The target was the bacterial large ribosomal subunit protein bL21.

Target sequence: MYAVIETGGKQYRVSPGDTIVVETLAGDAGAAVEFDKVLAIGKDDGELVVGKDVAGAKVKGSIKGHDRAPKILVFKFKRKKQYKKTIGHRQNQTSVTIAEILA

Starting binder sequence: NPIIRQYNRQVEKLEEAGKEEAYREAKREADRIKREYRRALRRGMSKAEEKRFEEMAKDFAFNVVYILYNQ

This is the structural model for those sequences.
């Protein structure tokens, strides 16, 4: 059985035991998390359940950790001589381990 | 056959939702995949082939869900 969830404006296909990387969530490693925006459930018999038939479904997991995307350095250049400096910015992200799908 | 029924029902969900262009495209793709699946069944499938068709079915379902909720 798998679920399709939506979080941070993105959709993820998840099964128990999966680790996904999502937009930053609050909480320390080991904290319980719950995804209540479930778009679909794929059952083991191949049935795909969507719409009102998944209303009230939830996906539970735990925070594995937080990390930052690799820096992207942005180079600036001078007016007289041209050399670039890439200034990186990092996007925070959260790894979540999926524990169970409650349908 | 469960995989064949799965594709049929998912294509039907697009038609029921009024996603006419997506329905036609999905039906074409589902028909192609079903033909490949039936051919593989006749040859005898390895475990690797079985997993590949299972992943294709999950990818197809993900696209159907995307269309239902984003178009």
């Amino acid at each position: 059985m798998y679920a399709v969830i939506e979080t941070g404006g993105k959709q993820y296909r998840v099964s128990p035991g999966d680790t996904i990387v999502v937009e930053t969530l609050a909480g320390d490693a080991g904290a319980a998390v719950e995804f209540d925006k479930v778009l679909a459930i794929g059952k083991d018999d191949g049935e795909l359940v969507v719409g009102k038939d998944v209303a009230g479904a939830k996906v539970k997991g735990s925070i594995k950790g937080h990390d930052r995307a690799p820096k992207i350095l942005v180079f600036k250049f001078k007016r007289k001589k041209q050399y670039k400096k890439t200034i990186g910015h990092r996007q925070n992200q959260t790894s979540v381990t999926i524990a169970e799908i409650l349908a | 056959n469960p995989i064949i029924r799965q594709y049929n029902r998912q294509v039907e969900k697009l038609e029921e939702a009024g996603k006419e262009e997506a329905y036609r495209e999905a039906k074409r793709e589902a028909d192609r995949i079903k033909r490949e699946y039936r051919r593989a069944l006749r040859r005898g499938m390895s475990k690797a082939e079985e997993k590949r068709f299972e992943e294709m079915a999950k990818d197809f379902a993900f696209n159907v869900v995307y269309i239902l909720y984003n178009q």

Every structure described here, and every gain, loss or lack of change in binding, was computed rather than measured.

## Round 1: K13F

K13, in the binder's first helix, hydrogen-bonded to the backbone of target L48. Replacing it with phenylalanine was predicted to improve binding greatly, and K13F entered the baseline. The ring lay against target L48 and V50, suggesting that covering these nonpolar side chains was worth more than the lost hydrogen bond.

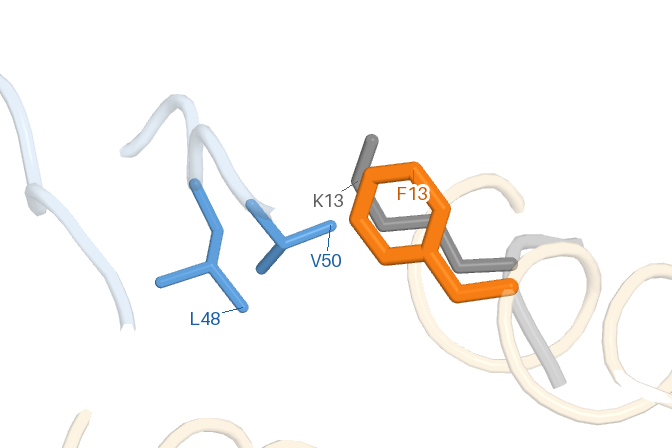
K13F beside target L48 and V50, with the old side chain gray, the new one orange and target residues blue. The close-ups each come from a single predicted structure, whose polar contacts are dashed; only those that persist from model to model count as bonds in the text.

## Round 2: F13L+Y69R

Binder F13 covered target L48 and V50, while Y69, in the third helix, rested on target L39 and hydrogen-bonded to the backbones of L39 and G51. Together, the substitutions were predicted to be harmless but no better, so the baseline stood. L13 only grazed V50, and R69 stayed against L39 while trading the hydrogen bonds for a salt bridge to target E6. That charge pair may have offset the lost contacts.

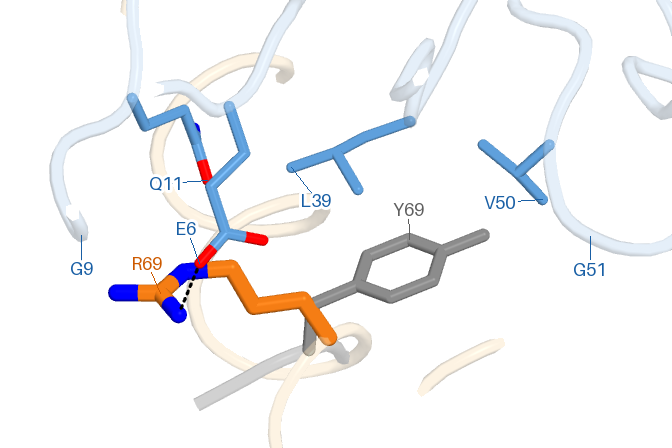
Y69R with target E6, G9, Q11, L39, V50 and G51.

## Round 3: A61F

Binder A61, in the third helix, sat against target L48. The phenylalanine variant was predicted to bind far more weakly and was discarded. No reliable bound arrangement emerged; the ring was probably too large for the space.

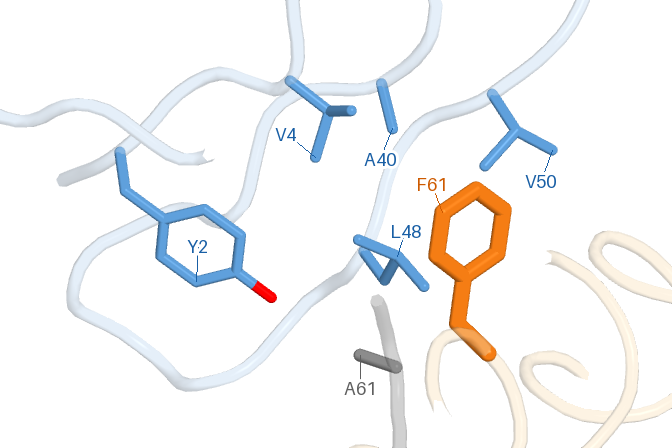
A61F with target Y2, V4, A40, L48 and V50.

## Round 4: N70M

N70, near the binder's C-terminus, only brushed target Q11 in the baseline. Methionine here was expected to reduce affinity sharply and was not kept. The complex could not be modelled with confidence. A polar group may suit this spot better, but so light a contact did not explain so large an effect.

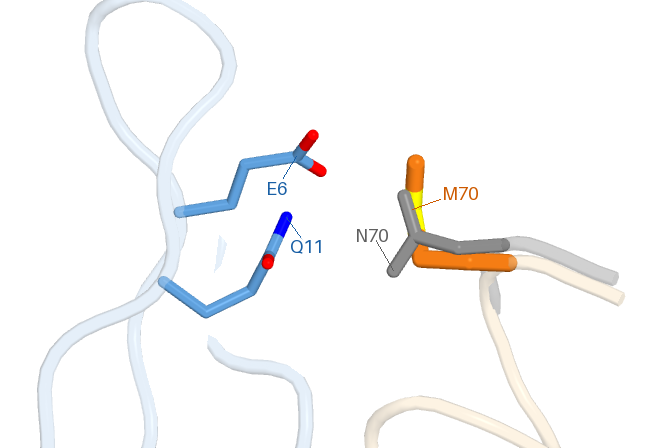
N70M near target E6 and Q11.

## Round 5: Q10Y

Q10, in the binder's first helix, leaned on target L48. Tyrosine was predicted to leave affinity about the same, and the baseline was retained. Y10 kept the L48 contact and hydrogen-bonded to the backbone of target G46, while binder Q6 left target E47 and bonded to the backbone of D45. The position evidently had room for a ring, but the rearranged contacts brought no net benefit.

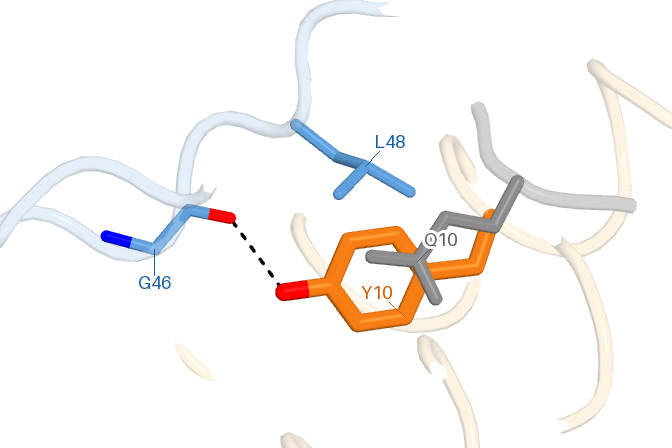
Q10Y beside target G46 and L48.

## Round 6: F13V

This substitution put valine in place of the binder ring covering target L48 and V50. It was predicted to impair binding, so F13 stayed. V13 scarcely reached either residue, and binder Q10 and A61 also lost touch with L48, despite new backbone hydrogen bonds from binder R5 and R9. Nonpolar character alone seemed insufficient without the length to reach the patch.

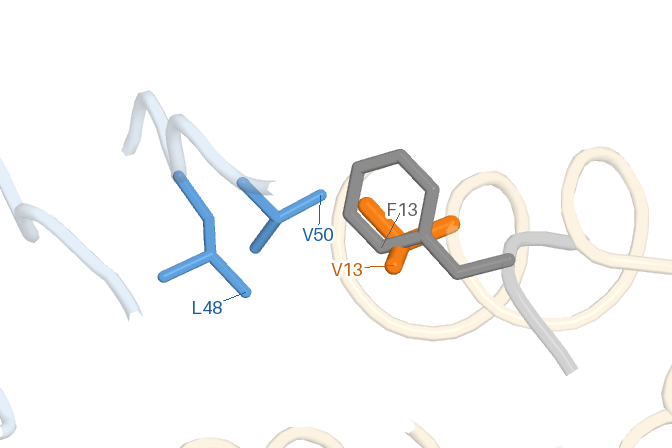
F13V beside target L48 and V50.

## Round 7: Y66M+L68V

In the binder's third helix, Y66 lay against target Q11 and L68 against target V50. The pair was predicted to destabilize the complex severely and was dropped. No dependable placement of the binder was found. Losing a ring and shortening a nonpolar side chain could each have loosened the fit, but their effects could not be separated.

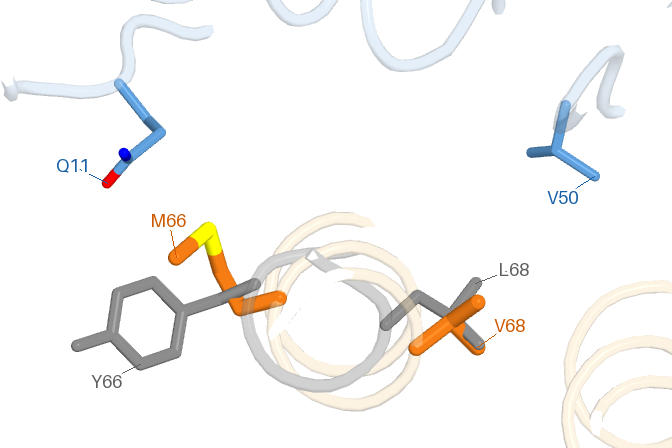
Y66M+L68V with target Q11 and V50.

## Round 8: L68N+Y69R

Binder L68 touched target V50, and Y69 held the backbones of target L39 and G51. Changing both was expected to reduce affinity greatly, and the baseline remained. The bound position was again uncertain. Because Y69R had been tolerated alongside F13L, suspicion fell on placing polar asparagine against nonpolar V50, although L68N was never tested alone.

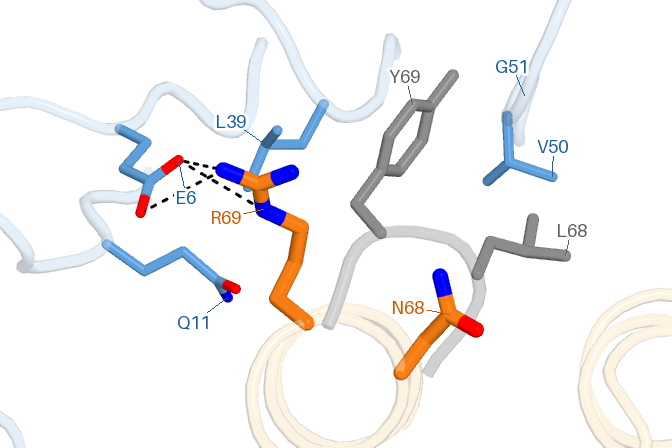
L68N+Y69R with target E6, Q11, L39, V50 and G51.

## Round 9: Q10S

Serine replaced the binder glutamine that rested on target L48. This design was predicted to bind much more tightly and became the baseline. S10 hardly touched L48, but the start of the helix gained contacts: binder P2 met target D45, and R5 formed a salt bridge with D45 and lay against G46. Since tyrosine had also fitted here, simple crowding was an unlikely explanation. Serine may instead have let the helix settle closer to the target's acidic loop.

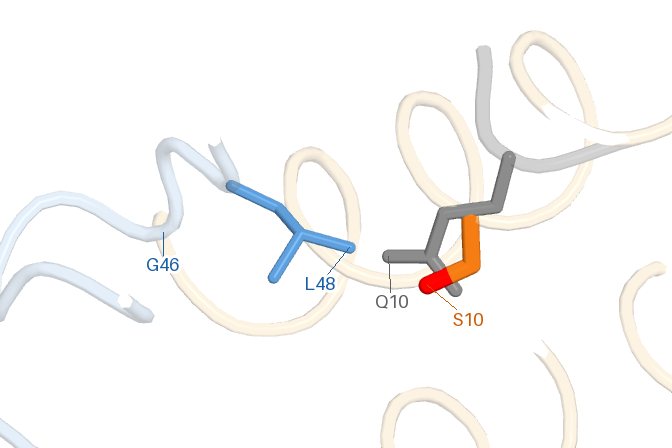
Q10S beside target G46 and L48.

## Round 10: R5L+S10N

Binder R5 now formed salt bridges with target D45 and E47 and touched G46, while S10 skimmed L48. The double substitution was predicted to be very harmful and was rejected. N10 packed against L48, but L5 made no lasting target contact, and binder P2 and Q6 lost target D45 and Y2, respectively. Removing the positive charge beside the acidic residues was a plausible cause, though giving up serine may also have mattered.

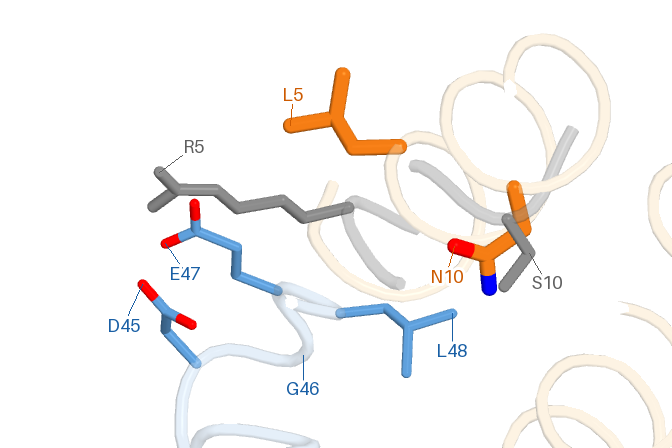
R5L+S10N with target D45, G46, E47 and L48.

## Round 11: K58F

K58, in the binder's third helix, lay along target Y2 and R13, close to the arginine's like charge. Phenylalanine was predicted to impair binding badly, so lysine was kept. F58 touched the same residues without the repulsion, while binder N70 lost a hydrogen bond to target Q11. These changes did not readily explain the size of the loss.

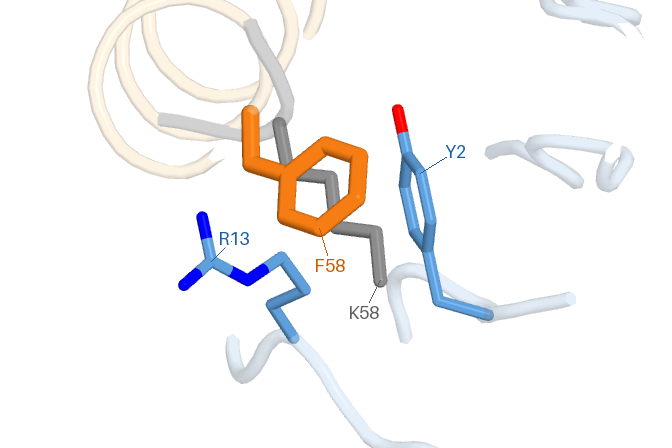
K58F beside target Y2 and R13.

## Round 12: F13W+K58R

Both substitutions enlarged binder side chains: F13 on target L48 and V50, and K58 on target Y2 and R13. Much weaker binding was predicted, and neither was adopted. W13 kept its packing partners and added a hydrogen bond to the L48 backbone, while R58 had the same neighbors as lysine. Extra bulk at either site may have strained the fit, but the contacts showed no clear cause.

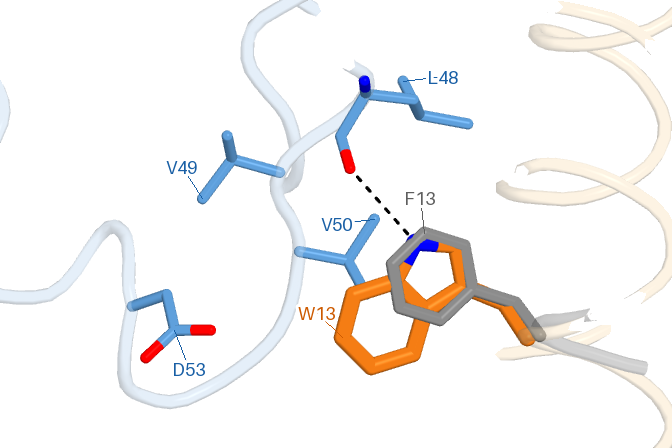
F13W with target L48, V49, V50 and D53.

## Round 13: A61V+F62Y

Binder A61 by now made only glancing contact with target Y2 and L48, and F62 lay across target V4, Q11, Y12 and R13. The combination was expected to enhance affinity, and both substitutions joined the baseline. V61 packed against Y2 and L48. Y62 no longer touched V4 but stayed on Q11, Y12 and R13, adding hydrogen bonds with Q11. Better filling of a small space, the new polar contacts, or both could have supplied the gain.

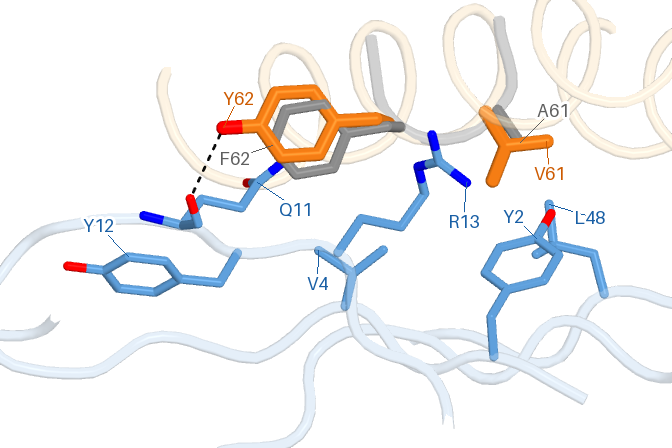
A61V+F62Y with target Y2, V4, Q11, Y12, R13 and L48.

## Round 14: V61F

Binder V61 nestled against target Y2 and L48. Enlarging it to phenylalanine was predicted to destabilize the complex greatly, and valine stayed. As in round 3, no trustworthy bound structure resulted, reinforcing the inference that this space admitted a small side chain but not a ring.

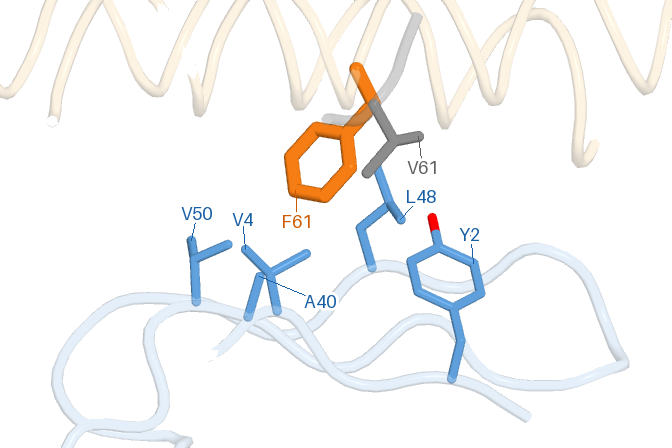
V61F with target Y2, V4, A40, L48 and V50.

## Round 15: Y66R

Binder Y66 rested on target Q11. With arginine there, the design was predicted to bind more weakly and was set aside. R66 still touched Q11, but binder Y62 lost its backbone hydrogen bond to that residue while gaining contact with target V4. A ring at 66 may have supported this region better than a flexible chain, consistent with round 7.

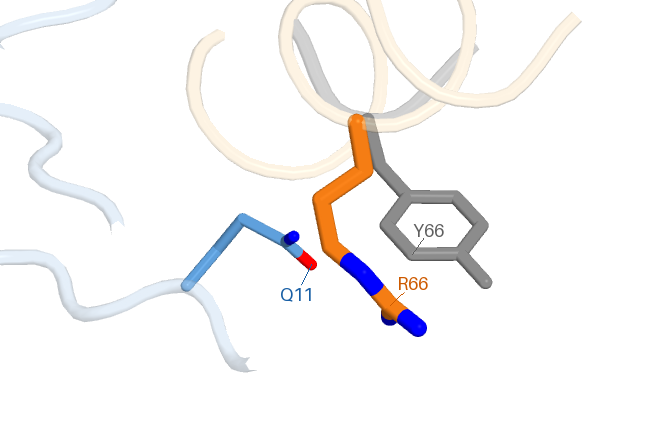
Y66R beside target Q11.

## Round 16: A48K

A48, in the binder's third helix, had no persistent contact with the target. Lysine was predicted to be harmless without being helpful, and the baseline was unchanged. K48 likewise made no lasting contact, probably because it lay too far from the interface to matter.

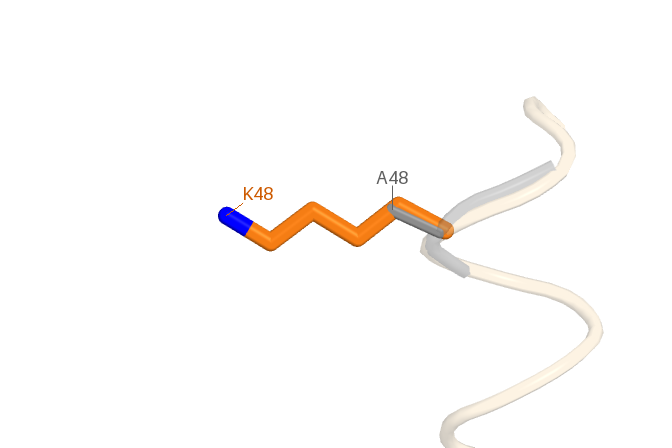
A48K, with no target residue close enough to be drawn.

## The final design and its lessons

The best design came from round 13 and carried Q10S+K13F+A61V+F62Y. It was predicted to bind far more tightly than the starting binder, with a confidently modelled interface.

Final binder sequence: NPIIRQYNRSVEFLEEAGKEEAYREAKREADRIKREYRRALRRGMSKAEEKRFEEMAKDFVYNVVYILYNQ

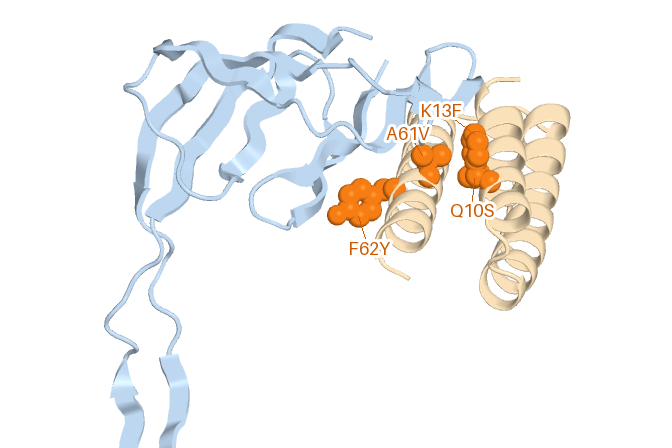
The whole final complex, with the target pale blue, the binder pale orange and side chains that differ from the start as orange spheres.

The predictions favored nonpolar side chains of matched size around target L48 and V50: phenylalanine at binder 13 and a small residue such as valine at 61. Leucine at 68 seemed worth retaining, although it was only changed in pairs and made no steady contact in the final model. Binder V65, never varied, covered target V4, L39 and A40.

Elsewhere, the favored design paired opposite charges, with binder R5 and R9 meeting target D45 and E47, and binder E55 and D59 meeting target R13. Its Y62 and Y66 lay against target Q11, and Y69 bonded to the backbones of target L39 and G51. Serine was preferred at binder 10, lysine at 58 and asparagine at 70.

The predictions argued against phenylalanine at 58 or 61, valine or lysine at 13, arginine at 66 and methionine at 70, and less directly against removing the charge at 5. Added hydrogen bonds or the removal of a like charge did not by themselves guarantee tighter predicted binding.